# Swapping residues in an antibody against an HTH arsR-type domain-containing protein

The target is a bacterial HTH arsR-type domain-containing protein: MNYDEMAVILKALADPKRLKIIDLLTGGSLCACELLKHFDFTQPTLSHHMKILEKAGVVMVTKKGIWHHYQLTEDFIRQFLDSQMQLFGISKLSTVR

The starting antibody Fv, numbered sequentially along each chain: VH: QVQLQESGPGLVKPSETLSLTCTVSGFSISGQYWHWVRQAPGKGLEWLGVINSKGKTKYNTPFTSRLTISVDTSKNQFSLKLSSVTAADTAVYYCARLGLVTPHHWGQGTLVTVSS VL: EIVLTQSPDFQSVTPKEKVTITCRASQSVFKFLHWYQQKPDQSPKLLIKHATTLESGIPSRFSGSGSGTDFTLTINSLEAEDAATYYCQQNLGRPVTFGQGTKLEIK

In silico complex, binder last:
């Protein structure tokens, strides 16, 4: 991951509400209705945050009926953790151990 | 609720290819890592390899020449082929989701016996 | 490869006693160490995730501690149903590895 790609992802994560969304999704896939229960904002605001996270590759979305379901992508997690460790001179997660 | 189900022949002849399929239900296979693990009778758990929905794989070193893991996103399935089997490959085979920060799920396991 | 070494390999235990099982990793896995219970003819059942977090539906007599290289699974007040083989597992490194297992039997 080069510096430009890393900066895009870091900007997507640099919001307390988006970090909370990521934390909630560590337990598995959630629909928009389930996520909204944890916030004071409305569905349009949630959709805005999820588009930012999806564009950065942090989450993926599946439509089931009228509801969107969101889940974390493990590819993002592994690649981002490896890039941060490399930035600080630590070995890669997926290729070393 | 996420469920994983192994399917395939329970008996394979020596030198032939062991072939198994894992069907994932209740969850999209995309964006996740899917694992194969086996356990010989009376022995511990042995990790075989992993695949993502784009077909990128990593195999445990002893199996790199014999193991192929593949994915079919349209069927929400991933598969294992182990070539040139011997009696040492007799084991219960599990498909699994072993997420780094996401939930873990295991199939029920299927016994594959290598015998003539 | 990250090697996980469990201790003990086998233990025969009286009901209601406290049981401690250790797992040592050959290099740091941070908190990415998980504990499984396996009964005969069953798939592994997750007990503890990320070293210390109890999985939903698992009795509170199970607990986990540690980080880095040294980890412990504790069963407070053992019950007869806890007779099983226990495995530690790390998924930070690839290959994913398991400890050799600890078999618990009831006296």

All structures and binding changes here are computed predictions, not lab measurements.

## Heavy-chain S28Y, light-chain N91H and R94L

With these swaps, predicted binding comes out about equal to that of the starting antibody, which remains the working design. Heavy-chain Tyr28 rests against target Thr62, and light-chain His91 adds a hydrogen bond to target Arg78. Light-chain Leu94 reaches target Ser94 and removes a positive charge beside Arg78, but gives up a salt bridge to Glu74. The gains and losses may cancel.

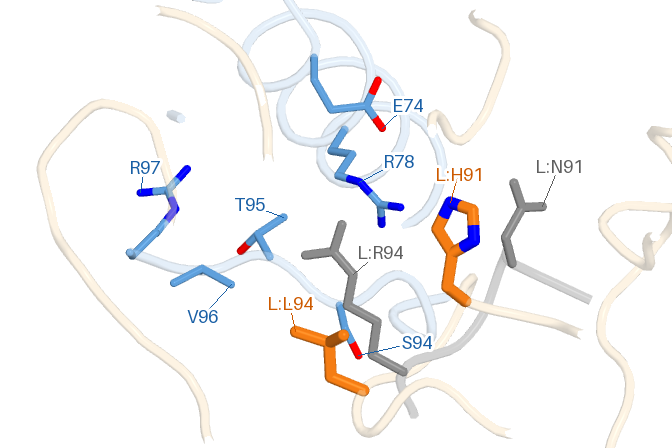
Light-chain R94L and N91H near target Glu74, Arg78 and Ser94, with old side chains gray, new ones orange and target residues blue. Only one of the repeated predictions is pictured each time, with dashes for its possible hydrogen bonds; the description keeps to bonds found in a majority of the models.

## Heavy-chain V101L, light-chain R94D

If these swaps were made, binding would be expected to suffer. Heavy-chain Val101 sits against target Ile77, and light-chain Arg94 pairs with target Glu74. An aspartate might repel that glutamate, but the variant has no reliable modelled position to confirm this.

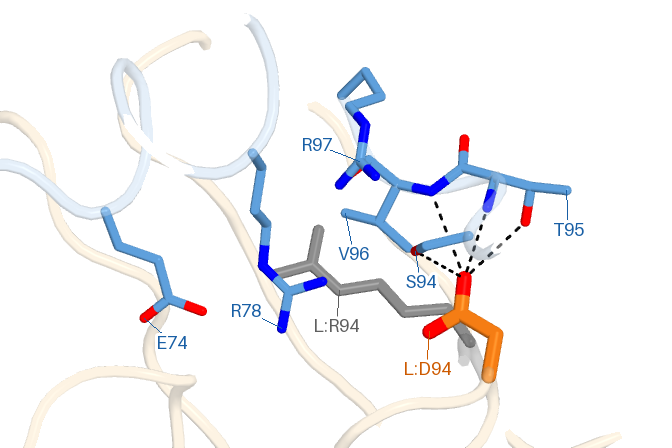
Light-chain R94D near target Glu74, Arg78 and Ser94.

## Light-chain F30M

Binding-wise, the F30M variant is predicted to be essentially unchanged. Light-chain Phe30 has no consistent target contact here, and methionine only grazes target Met85, so phenylalanine stays.

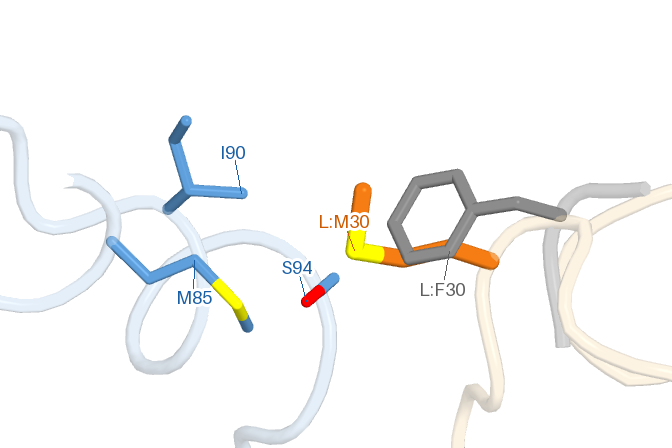
Light-chain F30M near target Met85, Ile90 and Ser94.

## Heavy-chain G26Y, S30K and Y33L

In this variant, the modelled interaction with the target is strengthened. Heavy-chain Leu33 keeps tyrosine's packing against target Glu74, Asp75 and Arg78, without its hydrogen bond to Asp75. That aspartate instead gains a backbone hydrogen bond with heavy-chain Gly31 and packing from heavy-chain Asn52, though some packing on target Arg78 and Leu93 is lost elsewhere.

Heavy-chain Tyr26 and Lys30 hardly engage the target. The smaller leucine may let the loop settle closer, but no swap can be credited alone. All three enter the working design.

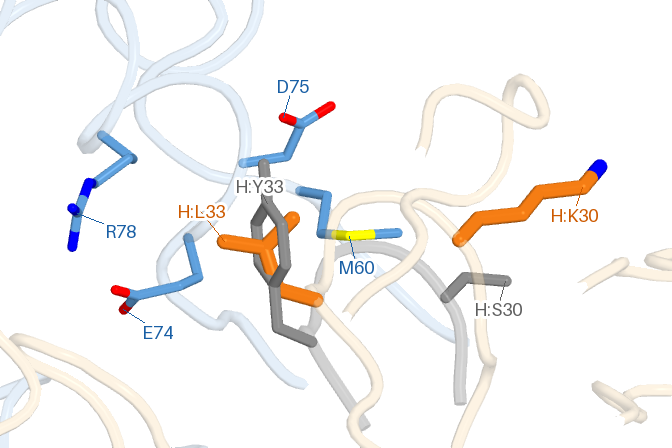
Heavy-chain Y33L and S30K near target Met60, Glu74, Asp75 and Arg78.

## Heavy-chain F27Q and L100N

By the model's reckoning, this variant binds about as well as the working design. Heavy-chain Gln27 loses phenylalanine's packing on target Gln71, while heavy-chain Val101 gains contact with target Leu72. Heavy-chain Asn100 still hydrogen-bonds to target Glu74 through its backbone, which may explain the tolerance. Neither swap is kept.

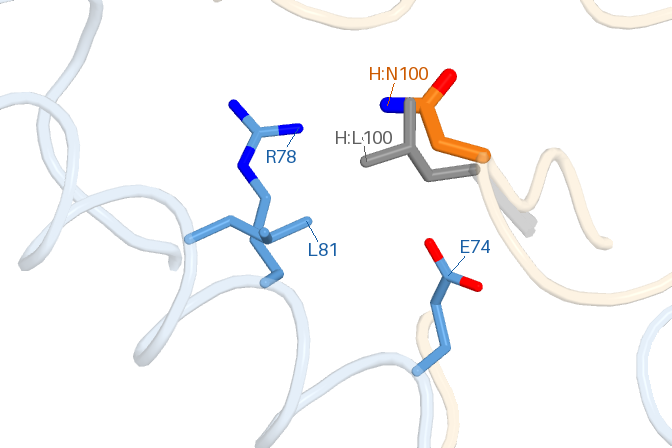
Heavy-chain L100N near target Glu74, Arg78 and Leu81.

## Heavy-chain K30S and Q32Y, light-chain R94L

With these swaps, predicted binding comes out far weaker, and the antibody cannot be placed reliably. Heavy-chain Ser30 and light-chain Leu94 have both been tolerated before, so suspicion falls on Q32Y. Heavy-chain Gln32 hydrogen-bonds to the backbone of target Leu72, a link that a bulky ring may not reproduce.

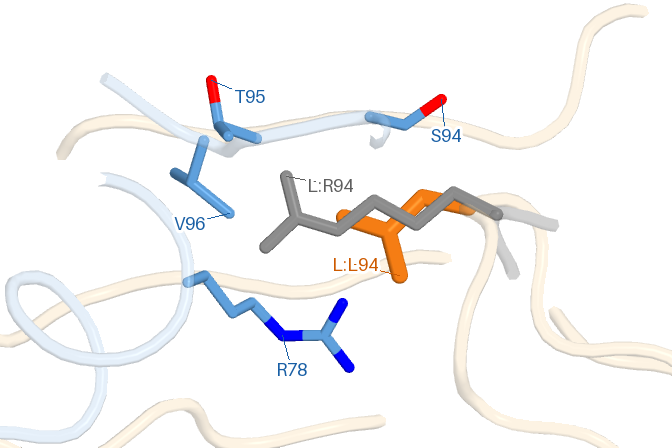
Light-chain R94L near target Arg78, Ser94 and Thr95.

## Heavy-chain P103I, light-chain L92P and R94K

Making these swaps would probably compromise binding badly, according to the model. In the working design, heavy-chain Pro103 lies against target Gly27 and Gly28, while light-chain Arg94 and the backbone of light-chain Leu92 meet target Arg78. Proline constrains a backbone, so removing one and adding another could reshape both loops, although the variant's bound structure is too uncertain to tell.

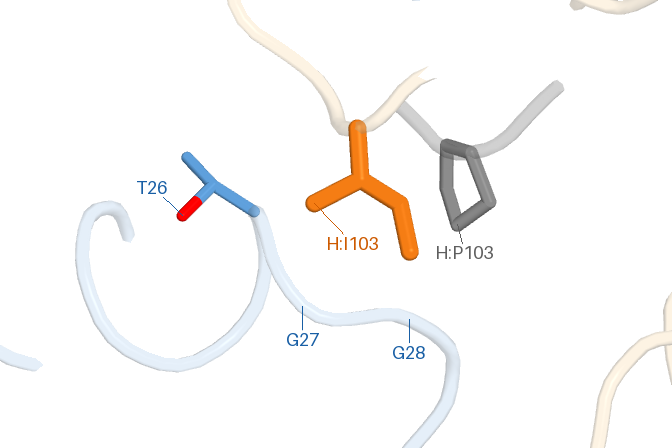
Heavy-chain P103I near target Thr26, Gly27 and Gly28.

## Heavy-chain Q32H, G99N and T102I

Here the computed interaction is greatly weakened, and no clear binding arrangement emerges. Beyond replacing heavy-chain Gln32, the variant alters heavy-chain Thr102, which touches target Leu72 and hydrogen-bonds to Glu74. Isoleucine lacks threonine's hydroxyl, and heavy-chain Asn99 adds bulk near the same glutamate. Any of these could be responsible.

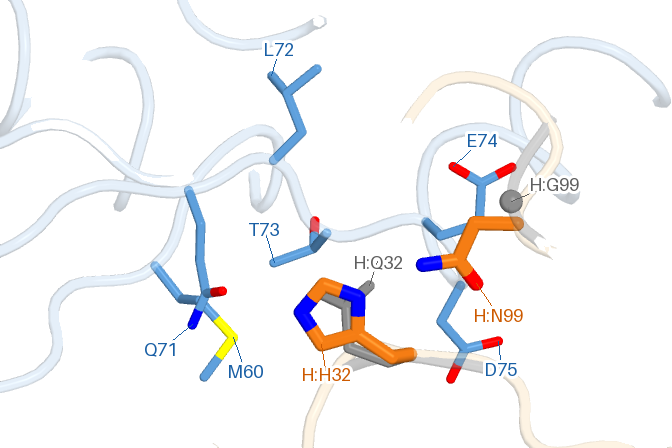
Heavy-chain Q32H and G99N near target Leu72, Thr73 and Glu74.

## Heavy-chain L33Y, light-chain R94L

In predicted binding, this variant is about unchanged. Heavy-chain Tyr33 hydrogen-bonds to the backbone of target Val96, and light-chain Leu94 trades target Arg78 for Ser94 and Thr95. Possibly offsetting this, heavy-chain Gly31 loses its bond to target Asp75, and heavy-chain Thr102 its side-chain bond to target Glu74. The working design stands.

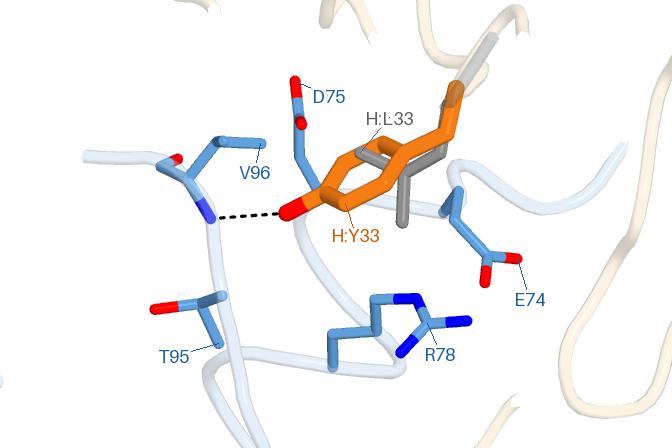
Heavy-chain L33Y near target Glu74, Asp75, Arg78 and Val96.

## Heavy-chain Q32H and V101L, light-chain L92F

The model rates this variant a far weaker binder and finds no dependable fit. The swaps disturb three hydrogen-bonding residues: heavy-chain Gln32 and Val101 and light-chain Leu92, which hold target Leu72, Glu74 and Arg78, respectively. Losing the glutamine is again a plausible but unproven cause.

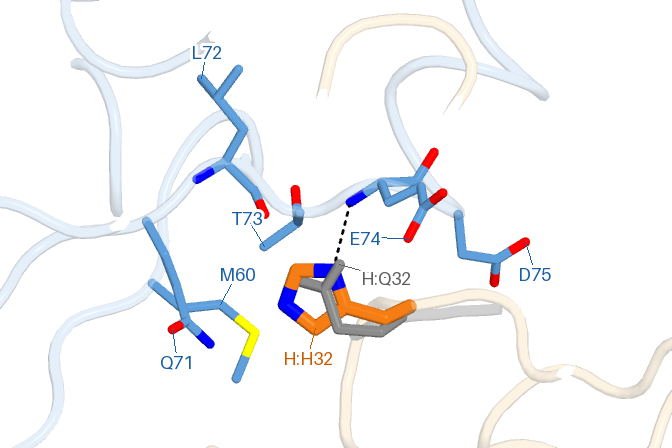
Heavy-chain Q32H near target Gln71, Leu72 and Glu74.

## Light-chain N91D

With N91D alone, predicted binding comes out weaker than for the working design, and the antibody's placement becomes uncertain. Light-chain Asn91 bonds to target Arg78 through its backbone, which aspartate could also do, so the contacts do not explain the drop.

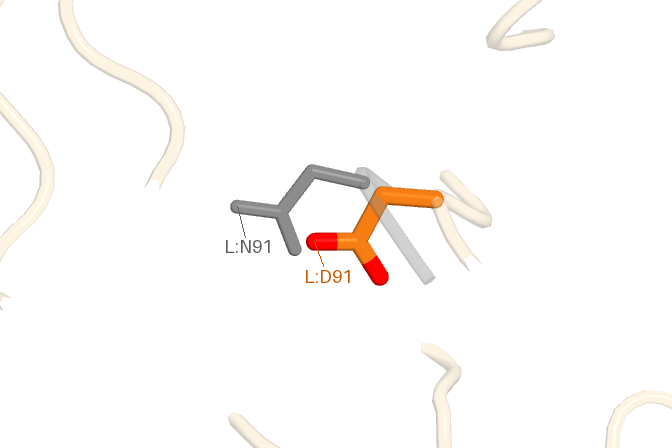
Light-chain N91D, with no target residue close enough to draw.

## Heavy-chain Q32Y and V101I, light-chain R94L

If these swaps were made, binding would be expected to fall sharply. No trustworthy complex emerges. Heavy-chain Ile101 might crowd target Ile77, but the recurring feature is the loss of heavy-chain Gln32, the partner of target Leu72. Light-chain Leu94, tolerated elsewhere, seems a less likely cause.

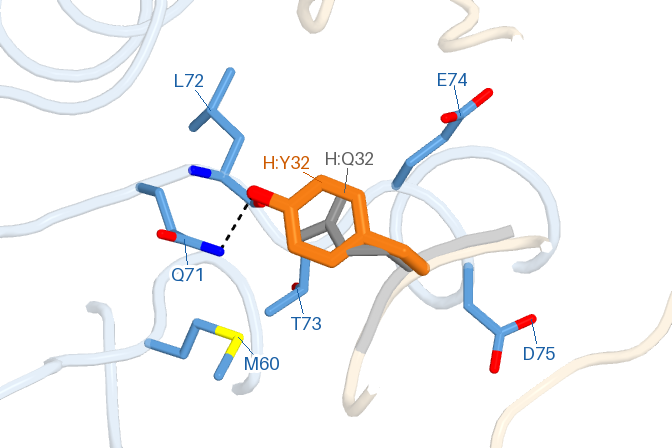
Heavy-chain Q32Y near target Gln71, Leu72 and Glu74.

## Heavy-chain K30S, L33Y and N52D

Binding-wise, this variant is predicted to be impaired, with its geometry unresolved. Two swaps restore starting residues. The third turns heavy-chain Asn52, which hydrogen-bonds to target Asp75, into an acid. Repulsion is plausible, though the reversions may contribute.

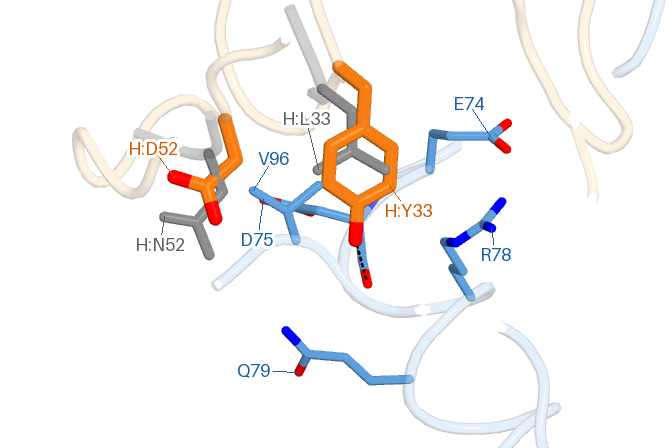
Heavy-chain L33Y and N52D near target Asp75, Arg78 and Val96.

## Light-chain R94Y

In the R94Y variant, the modelled interaction is strengthened. Light-chain Arg94 holds a positive charge against target Arg78, whereas tyrosine keeps the packing, drops the charge and adds a hydrogen bond. It also lies against target Ser94 and Thr95, with its backbone bonding to that serine. Meanwhile, heavy-chain Leu33, Asn52 and Lys56 close around target Val96.

Leucine also removes the charge, yet no variant carrying it improves, which suggests that tyrosine's ring and hydroxyl matter. R94Y joins the working design.

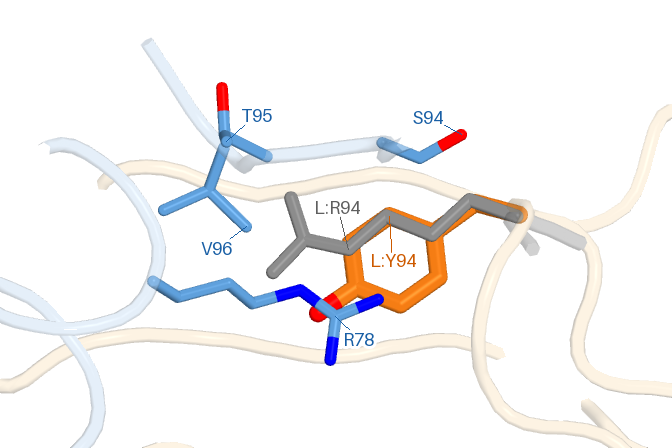
Light-chain R94Y near target Arg78, Ser94, Thr95 and Val96.

## Heavy-chain K58Y, light-chain N91D

By the model's reckoning, this variant is a stronger binder than the working design. Direct contacts explain little: heavy-chain Tyr58 only brushes target Val96, much as lysine does, and light-chain Asp91 keeps the backbone bond to target Arg78. Elsewhere, light-chain Phe30 shifts from target Lys92 to Ile90 and Ser91, light-chain Phe32 gains target Met85, and light-chain Leu92 releases target Arg78.

Since N91D alone scores poorly earlier, either K58Y outweighs it or its effect depends on context, perhaps on light-chain Tyr94. Both swaps are kept.

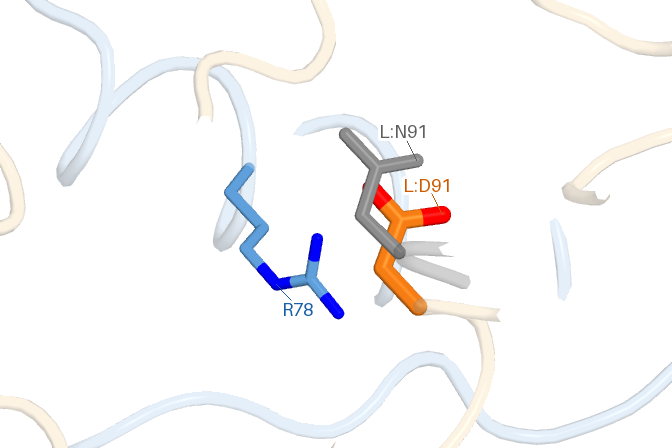
Light-chain N91D near target Arg78.

## Heavy-chain K30V, light-chain F30Q and Y94V

With these swaps, predicted binding comes out far weaker, with no convincing bound structure. Heavy-chain Lys30 is peripheral, so the lost rings are likelier causes. Light-chain Phe30 covers target Met85, Ile90 and Ser91, and valine cannot supply the side-chain hydrogen bond from light-chain Tyr94 to target Arg78.

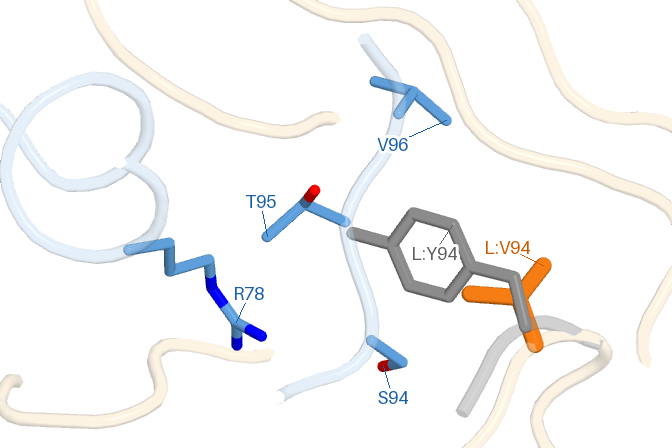
Light-chain Y94V near target Arg78, Ser94 and Thr95.

## What this target wants

The best design carries heavy-chain G26Y, S30K, Y33L and K58Y with light-chain N91D and R94Y, and is predicted to bind far better than the start: VH: QVQLQESGPGLVKPSETLSLTCTVSYFSIKGQLWHWVRQAPGKGLEWLGVINSKGKTYYNTPFTSRLTISVDTSKNQFSLKLSSVTAADTAVYYCARLGLVTPHHWGQGTLVTVSS VL: EIVLTQSPDFQSVTPKEKVTITCRASQSVFKFLHWYQQKPDQSPKLLIKHATTLESGIPSRFSGSGSGTDFTLTINSLEAEDAATYYCQQDLGYPVTFGQGTKLEIK

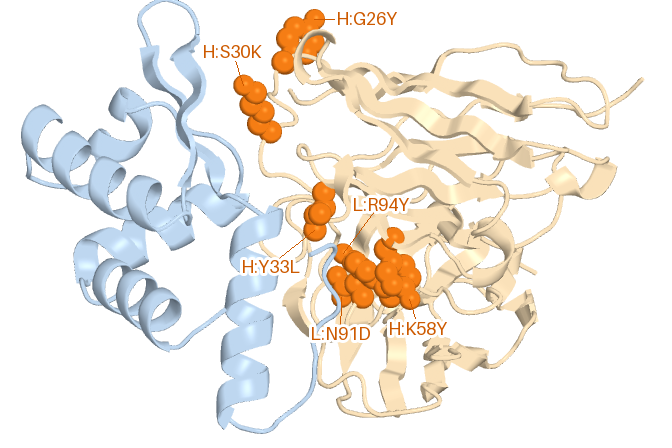
The final complex, with the target pale blue, the binder pale orange and side chains changed from the start as orange spheres.

The predictions favor a heavy chain that hydrogen-bonds to target Leu72, Glu74 and Asp75, using neutral polar side chains at Gln32, Asn52 and Thr102 and the backbone at positions 31 and 100–102. Compact nonpolar residues (heavy-chain Leu33, Val101 and Pro103) supply the packing.

On the light chain, they favor aromatic rings: Phe30 and Phe32 near target Met85, and especially Tyr94 against target Arg78, Ser94 and Thr95, the only gain traced to a single swap.

They disfavor rings at heavy-chain 32, acids at heavy-chain 52 or light-chain 94, and larger side chains at heavy-chain 101–103. Each of these cautions comes from combined swaps, so the individual effects remain inferences.